# Reading a minibinder's interface with a putative isochorismatase

Target, a putative isochorismatase: MAGIPPIEPYPLPSADDLPGGTAQWTADPDRAVLLVHDMQRYFLRPFPAPLREELVGNAALLRERAVATGMPVAYTAQPGGMTDEQRGLLKDFWGPGMRVDPADREVVEPLTPGPDDRVFTKWRYSAFFRSGLLEWMRGLGRDQLVVCGVYAHVGVLMTAVDAFTHDIRPFLVADAVGDFSAAYHRLAVEYAAQRCAVVTTTGTVLAQLGAAPAGAAA

Starting binder, 89 residues: MDEEIEKMFEKLADLLRKLGRQLIEEKGDELDEEEFEEKAEFIAERMFLKLSESAGPEALTGKEYREYSERFEAIKEELLEEYREFKAR

In silico complex, binder last:
Amino acid sequence: MAGIPPIEPYPLPSADDLPGGTAQWTADPDRAVLLVHDMQRYFLRPFPAPLREELVGNAALLRERAVATGMPVAYTAQPGGMTDEQRGLLKDFWGPGMRVDPADREVVEPLTPGPDDRVFTKWRYSAFFRSGLLEWMRGLGRDQLVVCGVYAHVGVLMTAVDAFTHDIRPFLVADAVGDFSAAYHRLAVEYAAQRCAVVTTTGTVLAQLGAAPAGAAA
Amino acid sequence: MDEEIEKMFEKLADLLRKLGRQLIEEKGDELDEEEFEEKAEFIAERMFLKLSESAGPEALTGKEYREYSERFEAIKEELLEEYREFKAR
């Protein structure tokens, strides 16, 4: 199938829905960076509006808290109009990808990258592949990666596995990632919890990053 | 703004102009406006990606990303105007 399939509505997991995990890591604003992974219009268009709005809202809360606590924020974004060479094997599973048109390429407006955020080019499933993300994190002395975005069992999961491989502690924010179905979402969450990541929720991460004044979070 | 990134932008902007003008000279009679704009946008996007790569491991900031994307787009619009003048003879 070329392109991204349509997505039926499904509930994002709550804290009570999460599997037990192996790792006992706690997110620390002095060690972590936030990764807003591929939250571009092209990738979010297939989501039904209520699910899409919930995902974007949760990611925006994470970004707002990261900025407020001085925690660095990075984005990944696929380029538009990739050549066949640039696209490589992605073409065989996903078709030609997004156009250069802002209607495809831009990160959705509630998540527009801020002036100090970093924007890494996304080439394959792992955000680390052919990017400076690893070197940037090591230059900052930061070894925790809080991940939100799409799609949970593809780029998000593969990025978490790759972070783990580099001794970076990934936190997969289960209610701030989205996927093609509840089943694929569960696959990503269950694998990550047992093999490479702490699986958590937006609310838990916000609490770990520091106290927000009552009513400050949206 | 990083001085090294700005210097690289100026080099890539010059290359974009050169390639766009070459496209007009070599293919201007063969392309309609929509086809020319599509090709010019691809060249501009390639220049932007080269700039992003040259930023090194820190990548572009959100400010740089937006500003340089807009500046490459502005050059593409200049090229589109030059194409229109070429077609009008």

The binder's second helix lies against the target's Pro79, Gly81, Val100 and Arg105. The following loop and the start of its third helix meet the target's stretch from Gly114 to Phe120, with Glu135 and Trp136 alongside.

Every structure and binding effect here is a computed prediction, not a measurement. Each step makes one substitution in the best design so far and is compared with that design.

## Step 1: G62R

The binder's Gly62 opens helix 3, forming backbone hydrogen bonds with the target's Gly114 and Asp117. Is G62R likely to strengthen binding?

Prediction: No, it probably weakens it greatly. No reliable bound arrangement emerges. Backbones this close presumably leave no room for arginine.

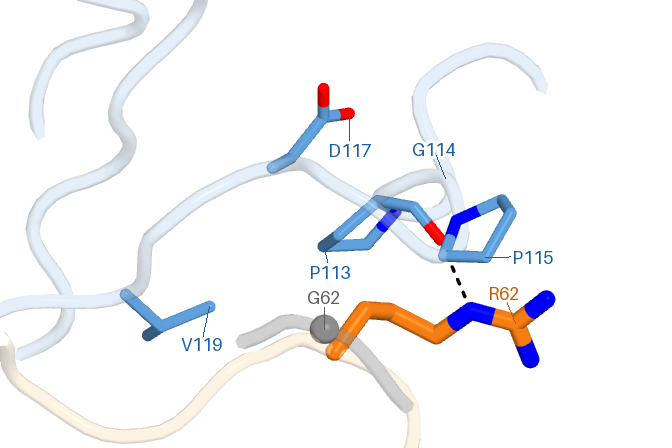
G62R near the target's Gly114 and Asp117, with the old side chain gray, the new one orange and target residues blue. The close-ups each come from a single predicted structure, whose polar contacts are dashed; a bond that most other predictions lack is treated as absent in the text.

## Step 2: R66M

The binder's Arg66, in helix 3, only grazes the target's Thr112 and Pro113. Does R66M make a better, worse or equivalent binder?

Prediction: Equivalent, so arginine stays. Methionine rests against Thr112, but this contact seems too peripheral to matter.

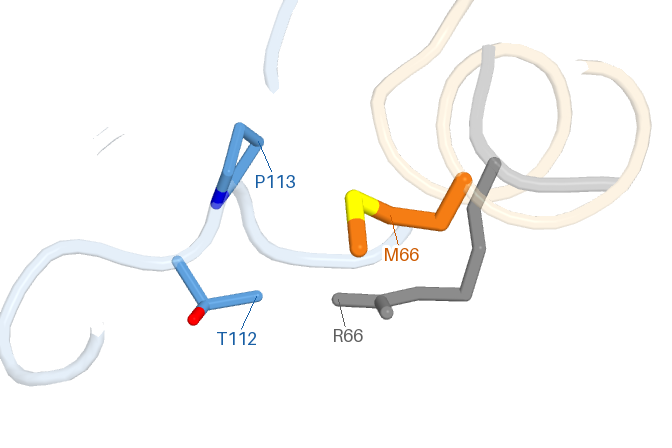
R66M beside the target's Thr112 and Pro113.

## Step 3: Y65M

The binder's Tyr65, in helix 3, leans on the target's Val119. Would skipping Y65M mean missing a better binder?

Prediction: No, binding declines. Methionine still reaches Val119, but a flexible chain may cover this nonpolar spot less well than a broad ring.

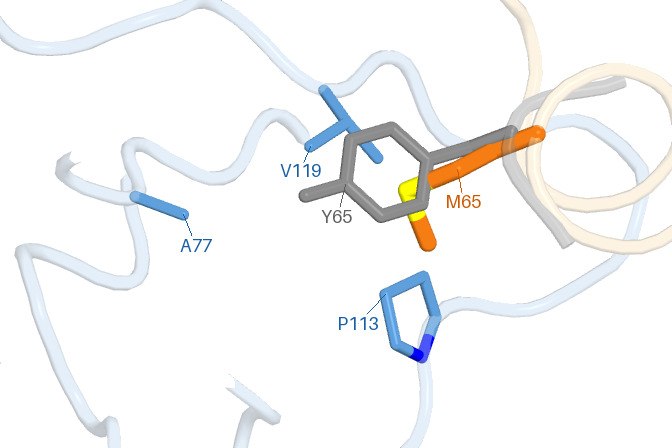
Y65M with the target's Ala77, Pro113 and Val119.

## Step 4: R46Q

The binder's Arg46, in helix 2, has no lasting contact with the target. Is R46Q an upgrade?

Prediction: Yes, a large one, and it is carried forward. Glutamine hydrogen-bonds to the target's Gln86, although the binder's Glu41 and Phe42 lose their contacts with the target's Val100 and Gly81, respectively. The shorter, neutral amide, able to both donate and accept hydrogen bonds, apparently suits this polar loop region.

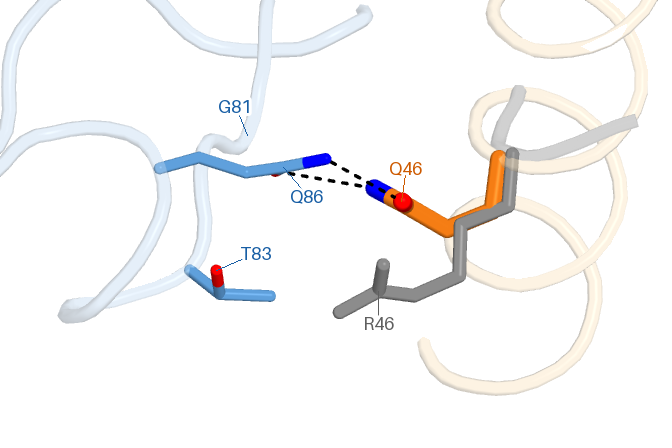
R46Q near the target's Gly81, Thr83 and Gln86.

## Step 5: A59V

The binder's Ala59, in the loop, sits against the target's Phe120. Is A59V likely to strengthen binding?

Prediction: No, it probably weakens it sharply. The complex can no longer be modelled with confidence, suggesting that the space fits a methyl group but not a branched side chain.

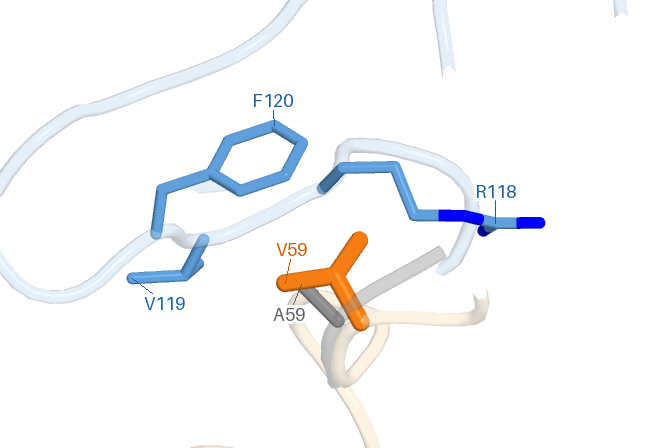
A59V against the target's Arg118, Val119 and Phe120.

## Step 6: Y65L

Y65L replaces the binder's ring that rests on the target's Val119. Is the result better, worse or equivalent?

Prediction: A worse binder. Leucine keeps the Val119 contact. The binder's Ser69 loses a hydrogen bond to the target's Arg105, while the binder's Glu41 gains a salt bridge to it, among other shifts. As with methionine, being nonpolar seems insufficient without the ring's shape.

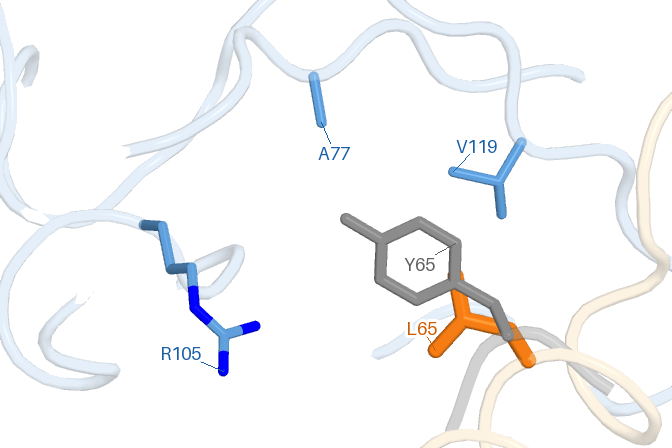
Y65L with the target's Ala77, Arg105 and Val119.

## Step 7: T61K

The binder's Thr61, in the loop, hydrogen-bonds to the backbone of the target's Pro115 and touches its Arg118. Would passing over T61K forfeit a better binder?

Prediction: No, binding declines steeply. Lysine still touches Arg118 but loses the hydrogen bond and brings two positive charges together, a likely source of repulsion.

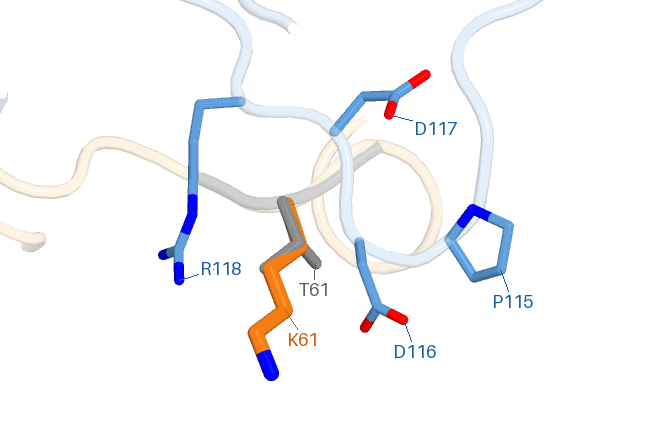
T61K beside the target's Pro115 and Arg118.

## Step 8: R66L

The binder's Arg66 just brushes the target's Thr112 and Pro113. Is R66L an upgrade?

Prediction: No, more of a sidegrade, and it is not kept. Leucine settles against Thr112, and hydrogen bonds elsewhere reshuffle. Again, nonpolar contact here appears to add little.

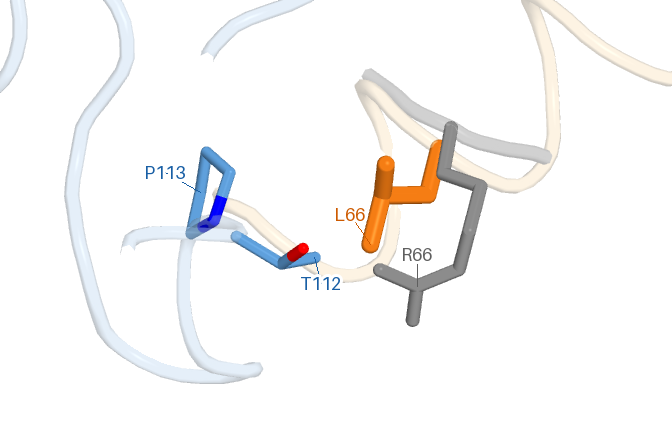
R66L beside the target's Thr112 and Pro113.

## Step 9: A59K

The binder's Ala59 puts its methyl group against the target's Phe120. Is A59K likely to strengthen binding?

Prediction: No, it probably weakens it severely. As with valine, no dependable binding mode is found. The two replacements differ in charge and shape but are both larger than alanine, which points to crowding.

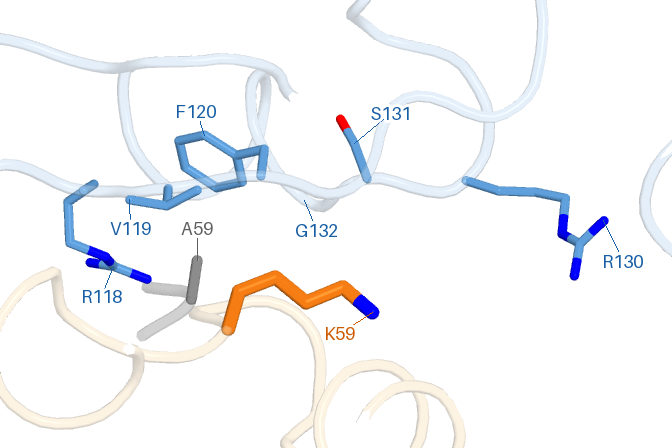
A59K among the target's Arg118, Phe120 and Arg130.

## Step 10: K63R

The binder's Lys63, in helix 3, lies against the target's Pro115. Does K63R give a better, worse or equivalent binder?

Prediction: Equivalent, so lysine remains. Arginine keeps that contact and forms a backbone hydrogen bond with Pro115. The two long, positive side chains seem interchangeable here.

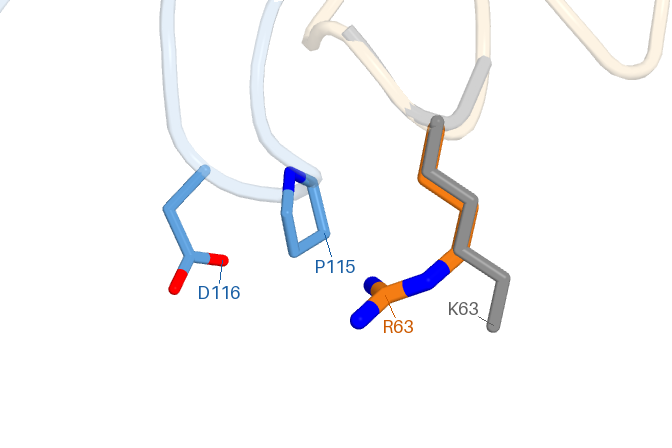
K63R near the target's Pro115 and Asp116.

## Step 11: L60T

The binder's Leu60, in the loop, shares a backbone hydrogen bond with the target's Val119. Would leaving out L60T mean missing a better binder?

Prediction: No, binding falls a long way. Threonine loses that bond and only skims the target's Asp117 to Val119. The binder's Glu58, Gly62 and Ser69 also lose contacts. Leucine's bulk may hold the loop in the shape needed for backbone pairing.

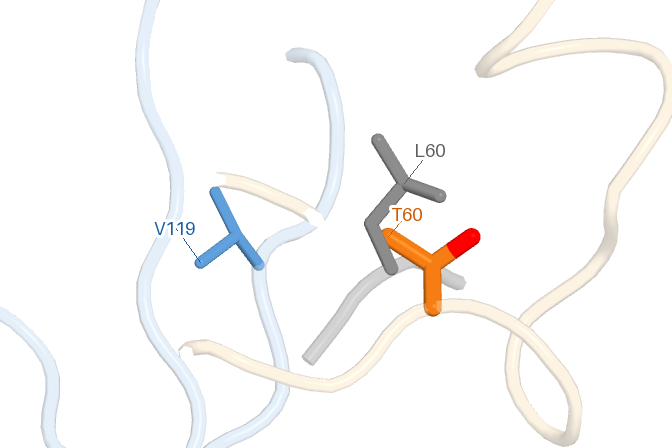
L60T next to the target's Val119.

## Step 12: E41Q

The binder's Glu41, in helix 2, now makes no consistent contact with the target. Is E41Q an upgrade?

Prediction: Yes, an upgrade, and it joins R46Q in the best design so far. Glutamine lies against the target's Val100 and Pro102, where a neutral amide is probably easier to shield from water than a charge.

Nearby, the binder's Phe42 meets the target's Val100, Phe48 meets its Arg105, and Gln46 hydrogen-bonds to its Gly81 backbone. The binder's Thr61 loses its contacts.

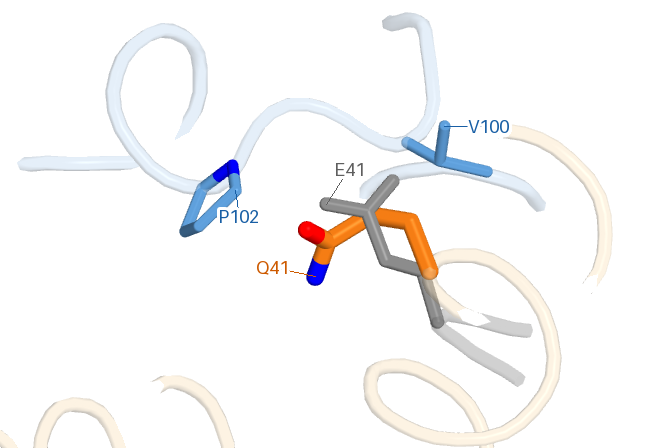
E41Q by the target's Val100 and Pro102.

## Step 13: P57S

The binder's Pro57, in the loop, touches the target's Glu135. Is P57S likely to strengthen binding?

Prediction: No, probably neutral, so proline stays. Serine makes the same contact, suggesting that proline's rigidity is dispensable here.

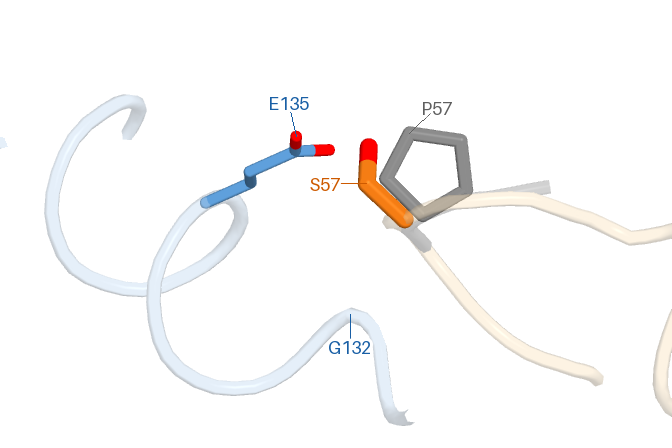
P57S near the target's Gly132 and Glu135.

## Step 14: Q46R

The binder's Gln46 hydrogen-bonds to the target's Gln86 and Gly81 backbone. With Gln41 in place, is Q46R better, worse or equivalent?

Prediction: A worse binder. Arginine makes neither bond and hardly reaches the target's Thr83, with which the binder's Phe42 also loses contact. This reversal supports the idea that the amide's hydrogen bonds matter.

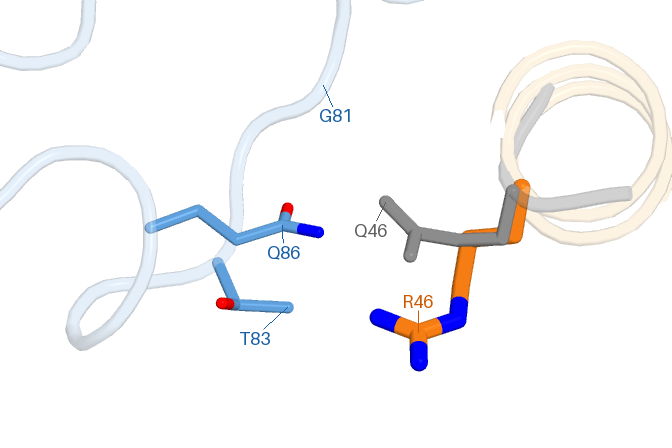
Q46R near the target's Gly81, Thr83 and Gln86.

## Step 15: Y65E

The binder's Tyr65 still rests on the target's Val119. Would omitting Y65E cost us a better binder?

Prediction: No, binding drops markedly. Glutamate touches Val119, but the binder's Gln41, Phe42 and Gln46 each lose a contact, even as its Thr61 and Lys63 gain some. Placing a charge on a nonpolar spot probably compounds the loss of the ring.

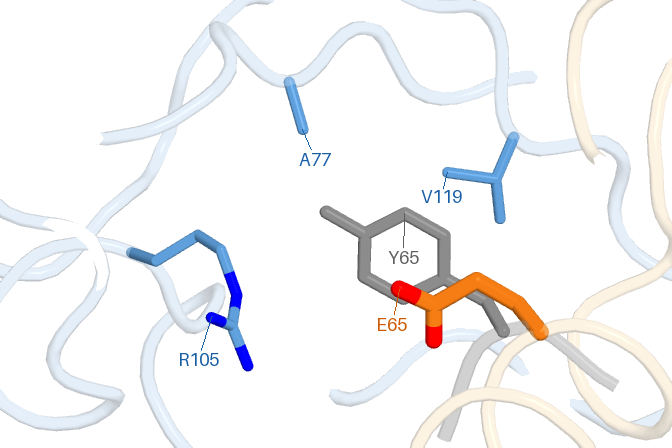
Y65E with the target's Ala77, Arg105 and Val119.

## Step 16: E53T

The binder's Glu53, in helix 2, hydrogen-bonds to the target's Thr121 and lies against its Trp123. Is E53T an upgrade?

Prediction: No, a sidegrade, so glutamate is retained. Threonine touches both residues without the hydrogen bond, so that bond may contribute little, or the new packing may offset its loss.

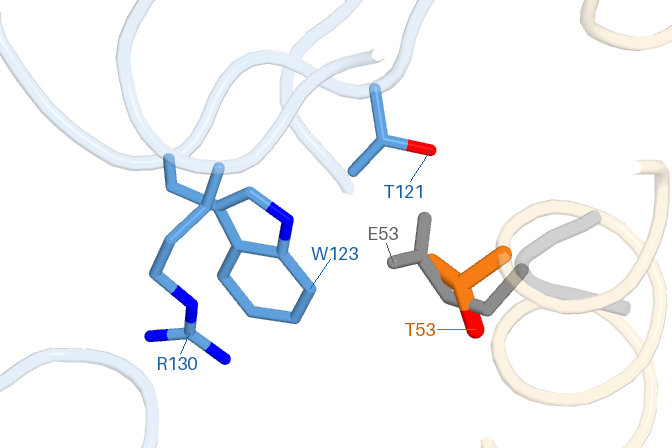
E53T with the target's Thr121, Trp123 and Arg130.

## Step 17: F48V

The binder's Phe48, in helix 2, lies against the target's Arg105. Is F48V likely to strengthen binding?

Prediction: No, it probably weakens it greatly. Valine makes no lasting target contact, and the binder's Gln41, Gln46 and Leu49 each lose one, though its Thr61 regains contacts. Aromatic rings pair well with arginine, and this one may also help seat the helix.

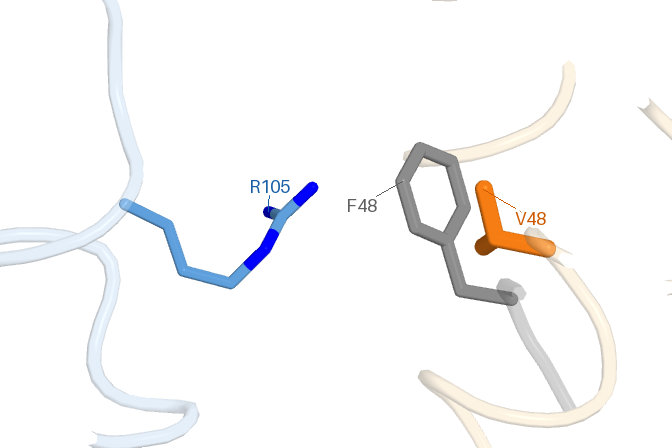
F48V beside the target's Arg105.

## The resulting design

The best design overall combines R46Q and E41Q. It is predicted to bind far better than the starting binder, and its interface is modelled with confidence.

Final sequence: MDEEIEKMFEKLADLLRKLGRQLIEEKGDELDEEEFEEKAQFIAEQMFLKLSESAGPEALTGKEYREYSERFEAIKEELLEEYREFKAR

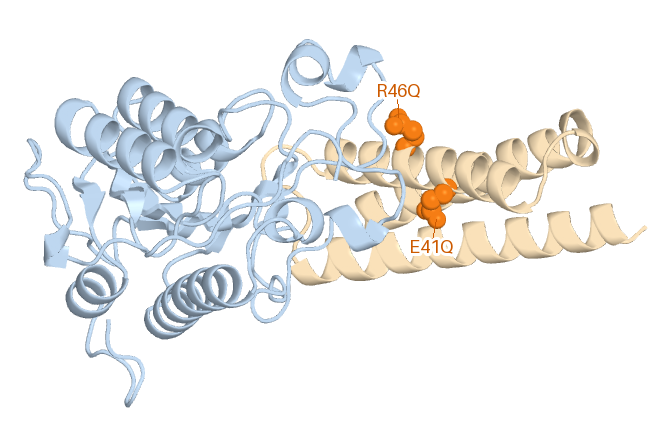
The final complex, with the target pale blue, the binder pale orange and the side chains that differ from the start as orange spheres.

## What this target wants

Along the binder's helix 2, the predictions favor neutral amides at two positions: Gln41 against the target's Val100 and Pro102, and Gln46 hydrogen-bonded to its Gly81 and Gln86. They also favor aromatic rings, with the binder's Phe48 on the target's Arg105 and Tyr65 on its Val119. The smaller replacements tried for either ring all lower predicted binding.

In and just after the binder's loop, they favor close backbone pairing with the target's Gly114 to Val119. Keep Ala59 and Gly62 small, keep leucine at 60, and avoid a positive charge at 61 beside the target's Arg118.

The binder's Glu45 and Glu58 form modelled salt bridges with the target's Arg105 and Arg118, respectively, but no substitution tests them. Binder positions 53, 57, 63 and 66 tolerate the replacements tried, with no predicted gain.